Tuning a nanobody against the bacterial toxin RelE

The starting design is a nanobody that rests its CDR2 and CDR3 loops on strands and neighbouring helices of RelE, a bacterial addiction module toxin.

Target sequence: MRYSVVFTVAAAEDFRQLDGSLKEPVSKQLRKLETAPRLGEHLGNRAGLDLTGYYKLYVAKKSIRIVYRIIDHEILVEVVAIGRREDLTIYQEALKRLKHKNR

Starting nanobody: QVQLQESGGGLVQAGGSLRLSCTTSGFTGSGNAMSWFRQAPGEEREFVGAIYSGDGKTDYADSVKGRFTISRDNAKNTFYLQMNSLKTEDTAVYYCAKSRFSAYGGNEDLVDYWGQGTQVTVSS

Backbone model:
């Protein structure tokens, strides 16, 4: 059984804005989620932020972080945000994006 | 070396059906997301539908939901758009497209390769 990996509208823009050299490494990691959706670290509940059901995955030694969630009943991995590891706002941004109608 | 070739376009009366094919070659990676877009004269190209990577979950634009069906035949490297209950507003050049990954509602900026297009004309 193979999960479908899909980008939210905002995550697709994040991917487009990636430096060109990062697009293939990011893509290779995301393809692993098709057969191993739980490869990333489960985020759980963090102080002030409920990230239950979300995962993070690091890519490249240049510290790119991918935030995604797993929708098991749809056999779907939904990529919510892509950003630099040092971007401390990525989790708040991910939650903000999911309150909008962007699917 | 990646190539996409659409076929099956033509003239059809409103209410009729037509099946488009997209034959693919030159793919060396996994996780192929395939989509259909269309462009009417003087209009922007618009998303029609996609089959996602993985086990083939599909997504459709609201304007075609319930009338169009996307499928894939991996043995033939062929990707299909079955169009039923055609309307005159479906008249357009239809393009198949390959992306690394799908995005909700389609995203032309994620398209790596486009086919050359096939004309569909729906007469009243």
């Amino acid at each position: 059984m193979r999960y479908s990996v899909v980008f939210t509208v905002a995550a697709a823009e994040d991917f487009r804005q990636l430096d060109g050299s990062l697009k293939e490494p990011v893509s290779k990691q995301l393809r692993k989620l098709e057969t191993a959706p739980r490869l990333g670290e489960h985020l759980g509940n963090r102080a002030g932020l409920d990230l239950t059901g979300y995962y993070k995955l690091y890519v490249a030694k240049k510290s790119i972080r991918i935030v995604y969630r797993i929708i098991d009943h749809e056999i779907l991995v939904e990529v919510v945000a892509i950003g630099r590891r040092e971007d401390l706002t990525i989790y708040q941004e991910a939650l903000k994006r999911l309150k909008h109608k962007n699917r | 070396q990646v190539q996409l070739q659409e076929s099956g376009g033509g003239l059809v009366q409103a209410g009729g059906s037509l099946r488009l094919s997209c034959t693919t070659s030159g793919f060396t990676g996994s996780g192929n997301a395939m989509s259909w877009f269309r462009q009417a004269p003087g209009e922007e190209r618009e998303f029609v539908g996609a089959i996602y990577s993985g086990d083939g979950k599909t997504d459709y634009a609201d304007s075609v939901k319930g009338r169009f069906t996307i499928s894939r035949d991996n043995a033939k490297n062929t990707f299909y758009l079955q169009m039923n209950s055609l309307k005159t507003e479906d008249t357009a050049v239809y393009y198949c497209a390959k992306s690394r990954f799908s995005a909700y509602g389609g995203n032309e900026d994620l398209v790596d390769y486009w086919g050359q297009g096939t004309q569909v004309t729906v007469s009243s």

Numbering runs sequentially along each chain, not by an antibody scheme, and residues belong to the binder unless marked as the target's. In CDR3, F101 lies against target V5, F7, S27, L30 and R31, while S102 and Y104 pair with the backbone of target F7. In CDR2, Y52 covers target S4, V6 and L76, and K57 forms a salt bridge with target E74. All structures and binding changes here are computational predictions, not observations.

1. What does S102->G + N107->F do to the starting design? Computed binding goes up. G102 keeps the backbone hydrogen bond to target F7 and extends the pairing to target V5. Where N107 only grazed target A12, the phenyl ring lies against target A12 and R16. Either change could be responsible, and both pass into the current lead.

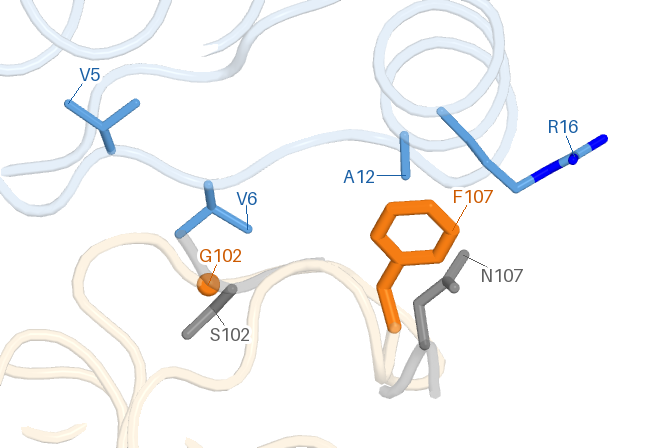
S102->G + N107->F near target V5, V6, A12 and R16, with old side chains gray, new ones orange and target residues blue. The close-ups each come from a single predicted structure, whose polar contacts are dashed; the description keeps to bonds found in a majority of the models.

2. How does R100->W + Y104->I compare with the current lead? The modelled interaction gets weaker. Tryptophan still touches target R31 but gives up a salt bridge with target E34. Isoleucine preserves the backbone pairing yet has no hydroxyl to bond with target E78. These lost polar contacts may explain the decline, and neither substitution is kept.

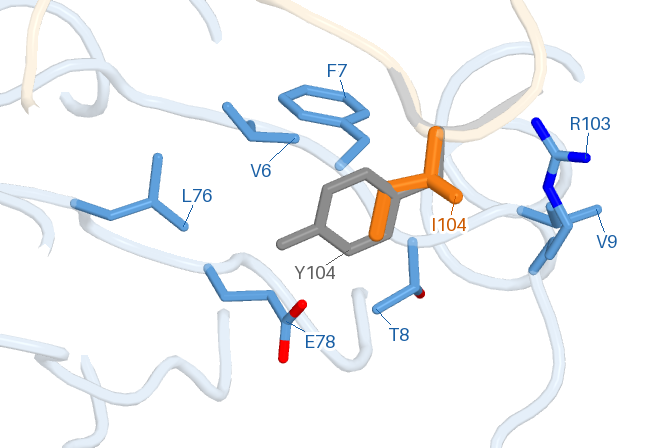
Y104->I beside target V6, F7, T8 and E78.

3. What follows from G54->I + D55->N + K57->R + L110->F? Predicted affinity increases, and all four enter the current lead. I54 adds packing against target R2, Y3 and I75. N55 removes a negative charge beside target E74 and bonds to its backbone, while R57 retains the salt bridge and reaches target L76. F110 meets the same partners as leucine, so CDR2 seems the likelier source of the gain.

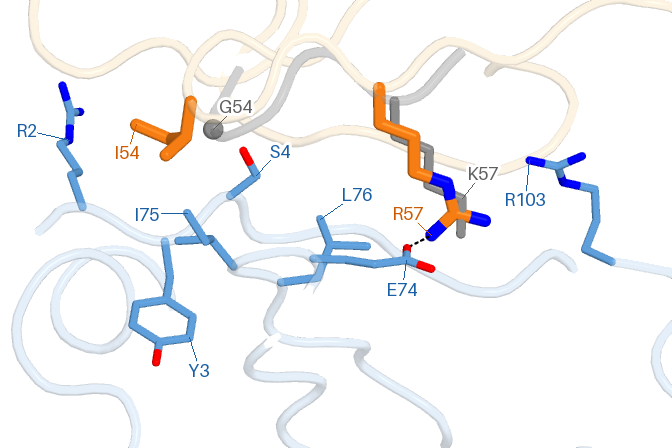
K57->R + G54->I among target R2, Y3, E74, I75 and L76.

4. Where does Y52->E + I54->L + R57->K + F107->M take the design? It brings a large predicted loss and is set aside. E52 no longer rests on target V6, L54 lets go of target Y3 and I75, and K57 leaves target L76. Methionine keeps the ring's partners and adds target F15, which points to thinner CDR2 packing as a possible cause.

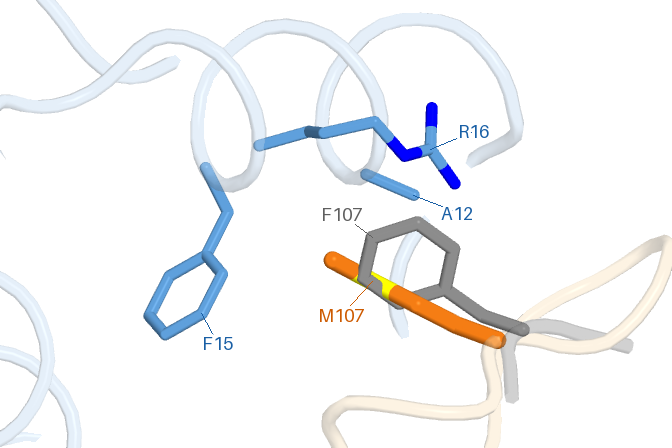
F107->M beside target A12, F15 and R16.

5. What happens with N32->V + G102->I? Computed binding goes down, so the current lead stays. Valine cannot reproduce the hydrogen bond from N32 to target E34. I102 maintains the backbone pairing and touches target V6, but Y52 loses its own contact there, perhaps because the added bulk displaces it.

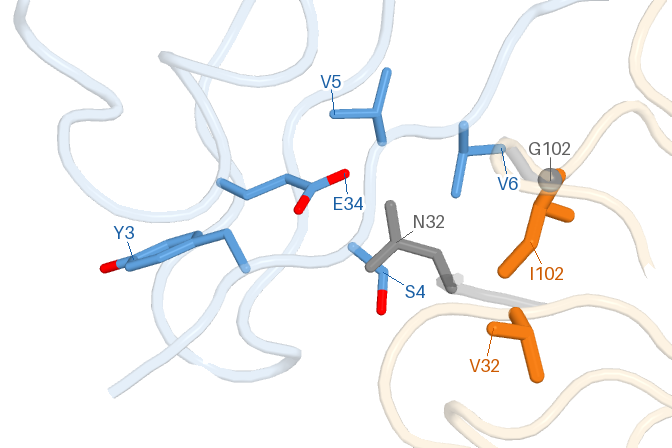
G102->I + N32->V near target S4, V5, V6 and E34.

6. How does G29->E + R57->W + Y104->W + F107->Y fare? This variant is predicted to bind more weakly and is dropped. E29 brings a negative charge near target E34, and W57 trades the salt bridge with target E74 for a hydrogen bond, both plausibly costly. W104 still bonds to target E78, while Y107 slips off target A12.

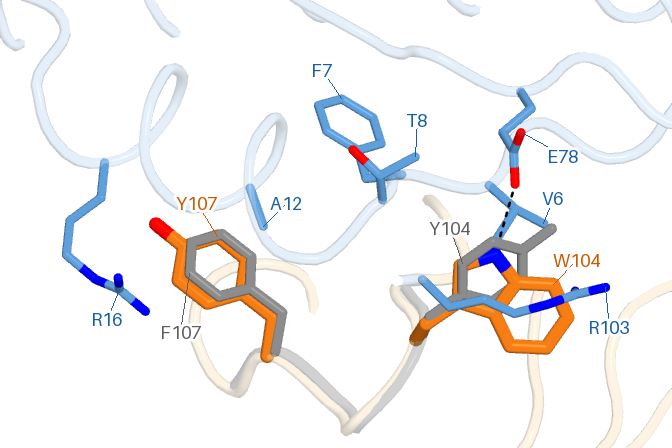
Y104->W + F107->Y with target V6, T8, A12, R16 and E78.

7. What is the effect of Y52->I + F107->E? Predicted affinity stays about level, and the current lead is retained. I52 makes only glancing contact. E107 exchanges packing on target A12 and R16 for a salt bridge with that arginine, suggesting that charge pairing can make up for a ring here.

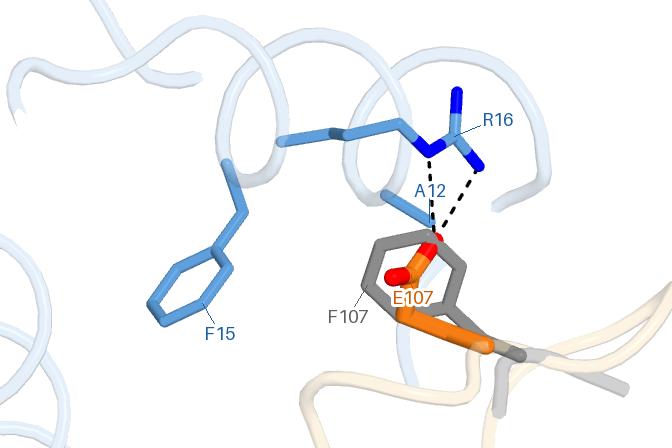
F107->E next to target A12, F15 and R16.

8. What comes of A33->F + Y52->N + S53->L + F110->L? The modelled interaction gets stronger, making this the current lead. F33 reaches target S4 and V5, where alanine had no lasting contact. N52 swaps packing on target V6 for a hydrogen bond to target S4. L53 has no stable partner and L110 still meets target F7 and F15, so the new strand contacts are the likeliest explanation.

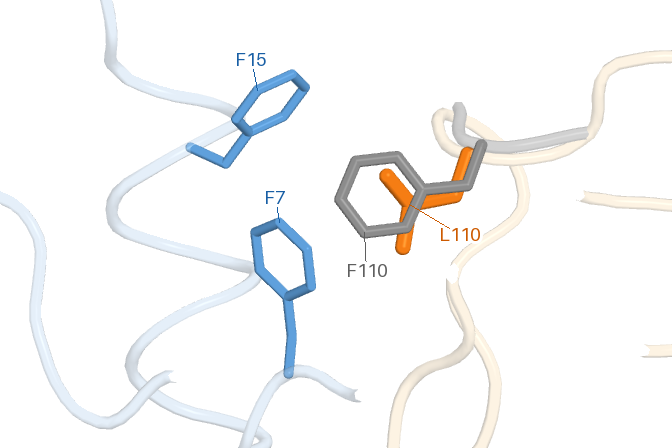
F110->L against target F7 and F15.

9. How does the design respond to I54->S + R100->D + Y104->V + L110->I? Computed binding goes down sharply, and nothing is carried forward. V104 keeps its backbone bond but abandons target V6, T8 and E78. S54 bonds to target S4 while losing target I75. A salt bridge from D100 to target R31 replaces the one to target E34, apparently without offsetting the lost packing.

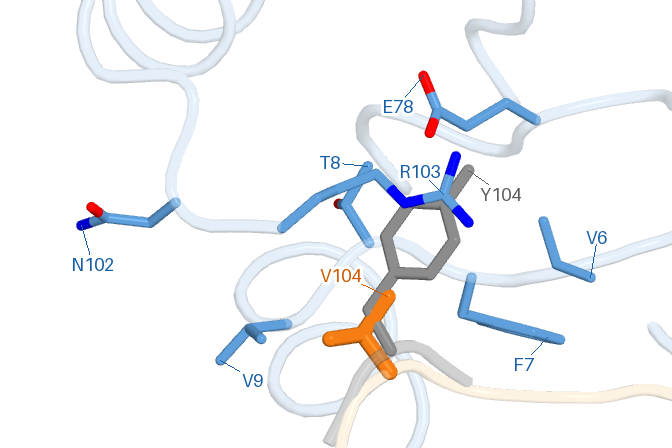
Y104->V among target V6, T8, V9, E78 and R103.

10. What about I54->S + Y104->R + F107->I + D109->A? Predicted affinity decreases greatly, leaving the current lead in place. R104 touches only target V9, without even the backbone pairing. I107 holds only target A12, A109 cannot form the salt bridge to target R16, and S54 again loses target I75. The damage may well be shared.

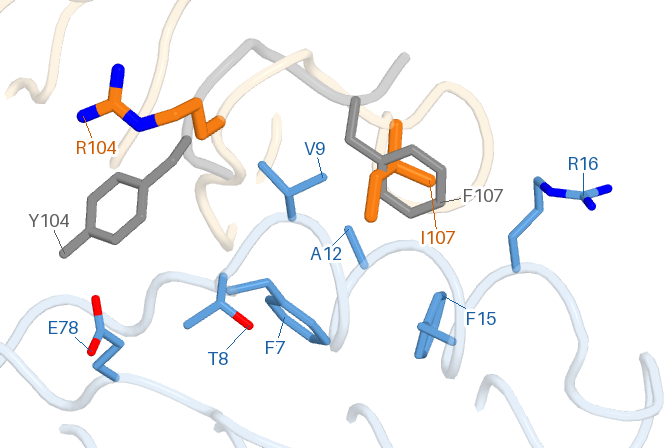
Y104->R + F107->I near target F7, V9, A12, R16 and E78.

11. Which way does S30->G + G31->T + I54->R + F107->L move the prediction? Computed binding hardly changes, and the set is not adopted. Positions 30 and 31 have no lasting partners before or after. R54 trades target I75 for target R2. Leucine covers target A12, F15 and R16 as phenylalanine did, so an aromatic ring seems optional at 107.

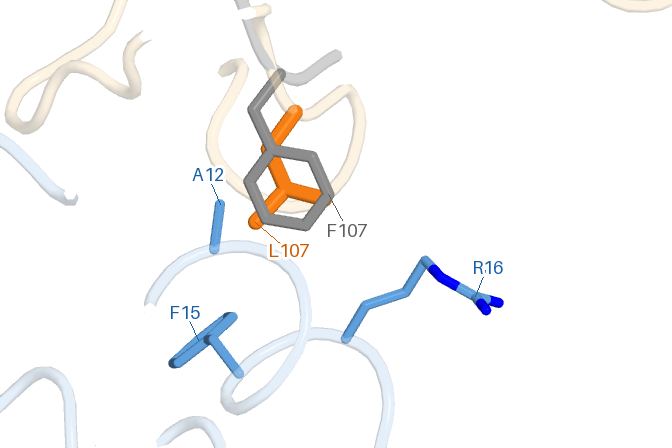
F107->L facing target A12, F15 and R16.

12. What results from N52->Y + R57->K + G102->S + Y104->R? The modelled interaction gets much weaker, and the variant is discarded. R104 forms a salt bridge with target E78, but leaves target T8 and R103 and sits near the positive target K101. Y52 loses the bond to target S4. Since K57 and S102 preserve their predecessors' bonds, positions 104 and 52 are the main suspects.

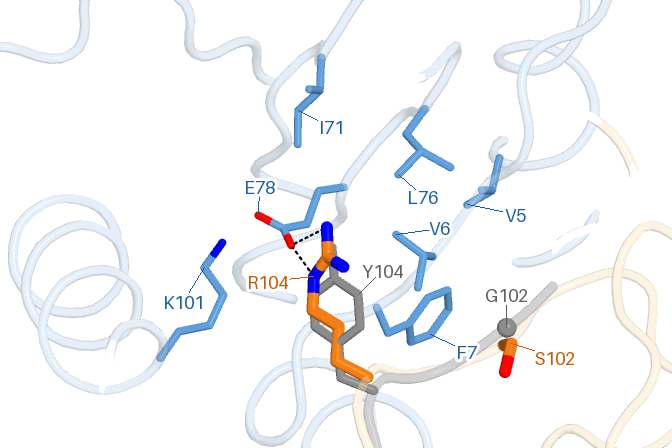
Y104->R + G102->S with target V5, V6, F7, E78 and K101.

13. How does N32->D + F33->Q + I54->F + Y104->I turn out? It is a large predicted loss, so the current lead stands. The replaced residues engaged target E34, S4, V5, I75 and E78, among others. The variant cannot be placed reliably on the target, however, so its contacts offer no explanation.

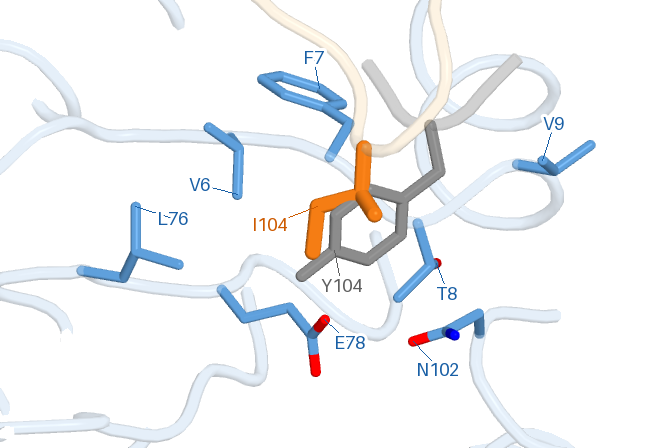
Y104->I with target V6, F7, T8 and E78.

14. What does N55->Y + F101->Y + G102->V + Y104->D bring? The variant is predicted to bind far more weakly and is not kept. D104 retains only its backbone bond, and an acid probably suits the neighbourhood of target E78 poorly. V102 loses the pairing with target V5, and Y55 bonds to the backbone of target R2 instead of target E74. New bonds from Y101 to the backbone of target S27 and R31 do not rescue the set.

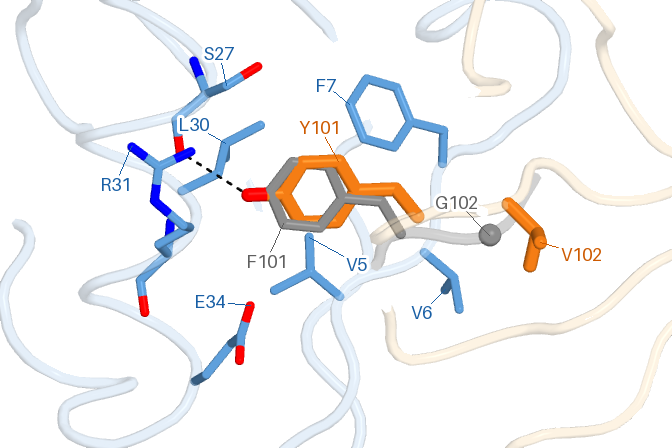
F101->Y + G102->V among target V5, F7, S27, L30 and R31.

15. Where does G29->F + R57->K leave things? The modelled interaction is about as strong as before, and the current lead remains. Position 29 finds no lasting partner even with a large ring. Lysine preserves the salt bridge to target E74, suggesting that either positive side chain serves.

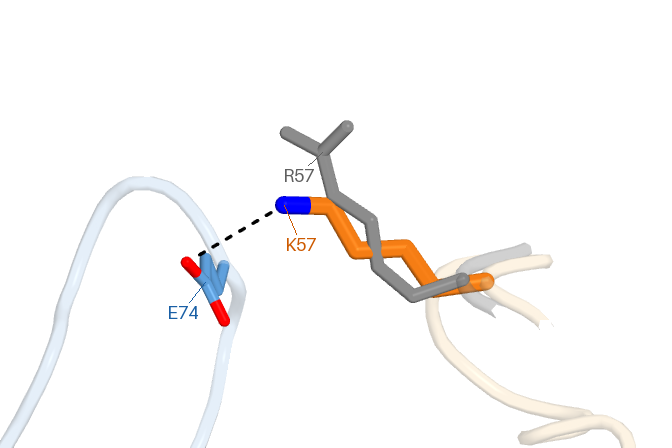
R57->K beside target E74.

16. What happens under S30->N + N52->G + F107->Y + L110->M? Predicted affinity decreases steeply, and the set is rejected. Glycine gives up the bond to target S4, and neighbouring I54 and N55 lose their hold on target I75 and E74, hinting at a loosened CDR2. Y107 also loses target F15, whereas M110 keeps leucine's partners.

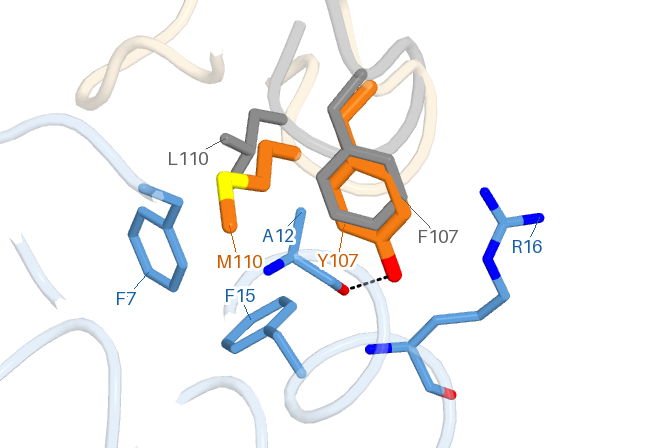
F107->Y + L110->M near target F7, A12, F15 and R16.

17. How does F33->I + R100->S + F101->L + Y104->R perform? Computed binding goes down, so none is retained. The smaller I33 and S100 merely brush the target, giving up strand packing and the salt bridge to target E34, respectively. R104 holds only the backbone bond to target F7. L101 keeps all of phenylalanine's partners, so the cause probably lies with the other three.

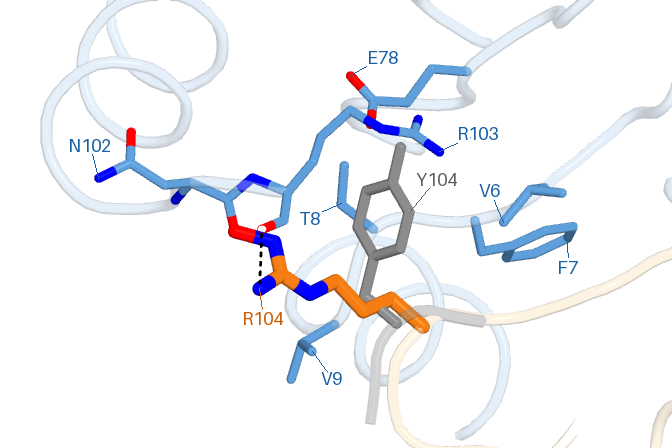
Y104->R beside target V6, F7, T8, E78 and R103.

18. What is the outcome of G29->S + S30->Y + R100->Q + F101->L? There is no clear predicted gain or loss, and the current lead is unchanged. Q100 replaces the salt bridge to target E34 with a hydrogen bond, but also removes a positive charge near target R2 and R31, possibly an even trade. L101 again occupies phenylalanine's site, while positions 29 and 30 stay unengaged.

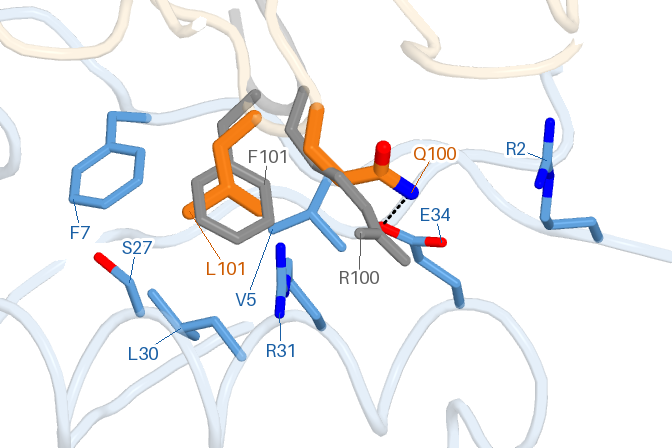
F101->L + R100->Q among target V5, F7, L30, R31 and E34.

19. What does N55->Y + F101->I do? The modelled interaction gets far weaker, and the pair is dropped. I101 keeps the same partners as phenylalanine. Y55 again switches from the backbone of target E74 to that of target R2, and it takes over target I75 as I54 loses its packing. Disruption of CDR2 is plausible, though a poor fit of the branched I101 cannot be excluded.

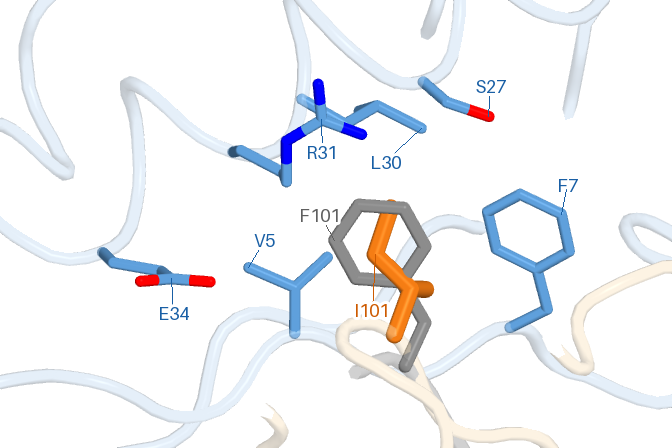
F101->I against target V5, F7, S27, L30 and R31.

The best design overall comes from trial 8 and is predicted to bind far more tightly than the start. It carries A33->F + Y52->N + S53->L + G54->I + D55->N + K57->R + S102->G + N107->F, with position 110 back at its original leucine.

Final nanobody: QVQLQESGGGLVQAGGSLRLSCTTSGFTGSGNFMSWFRQAPGEEREFVGAINLINGRTDYADSVKGRFTISRDNAKNTFYLQMNSLKTEDTAVYYCAKSRFGAYGGFEDLVDYWGQGTQVTVSS

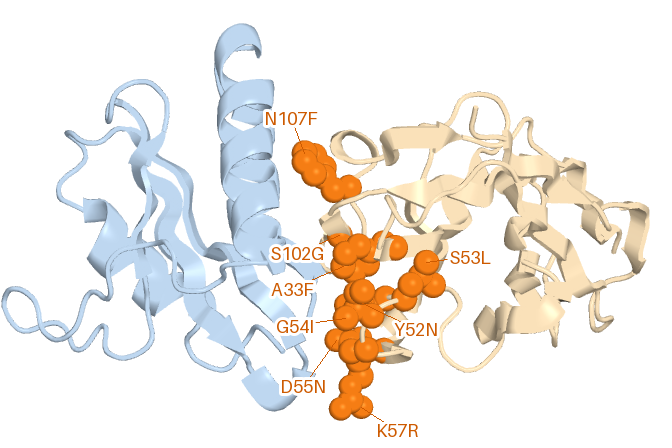
The whole final complex, with the target pale blue, the binder pale orange and side chains that differ from the start as orange spheres.

The predictions favor a CDR3 that pairs with the backbone of target V5 and F7, through G102 and Y104, and surrounds that pairing with nonpolar packing. Phenylalanine or leucine suits position 101, between the target's strand and helix, as well as 107 and 110 near target F15. Glutamate also appears tolerable at 107, pairing with target R16 as D109 does in the final design. Tyrosine is favored at 104, where it combines broad packing with a hydrogen bond to target E78. Every set replacing it brings a predicted loss, although it is never changed alone.

Beyond these, the predictions favor a ring at 33 against target S4 and V5, asparagines at 52 and 55 to bond with target S4 and the backbone of target E74, a sizeable side chain at 54, and a positive charge at 57. Hydrogen-bond donors at 32 and 100 suit target E34. They disfavor sets that put tyrosine at 55 or 107, glycine at 52, serine at 54, a branched residue at 102, or an acid at 29 or 104. Because the substitutions always come in groups, each of these preferences remains an inference.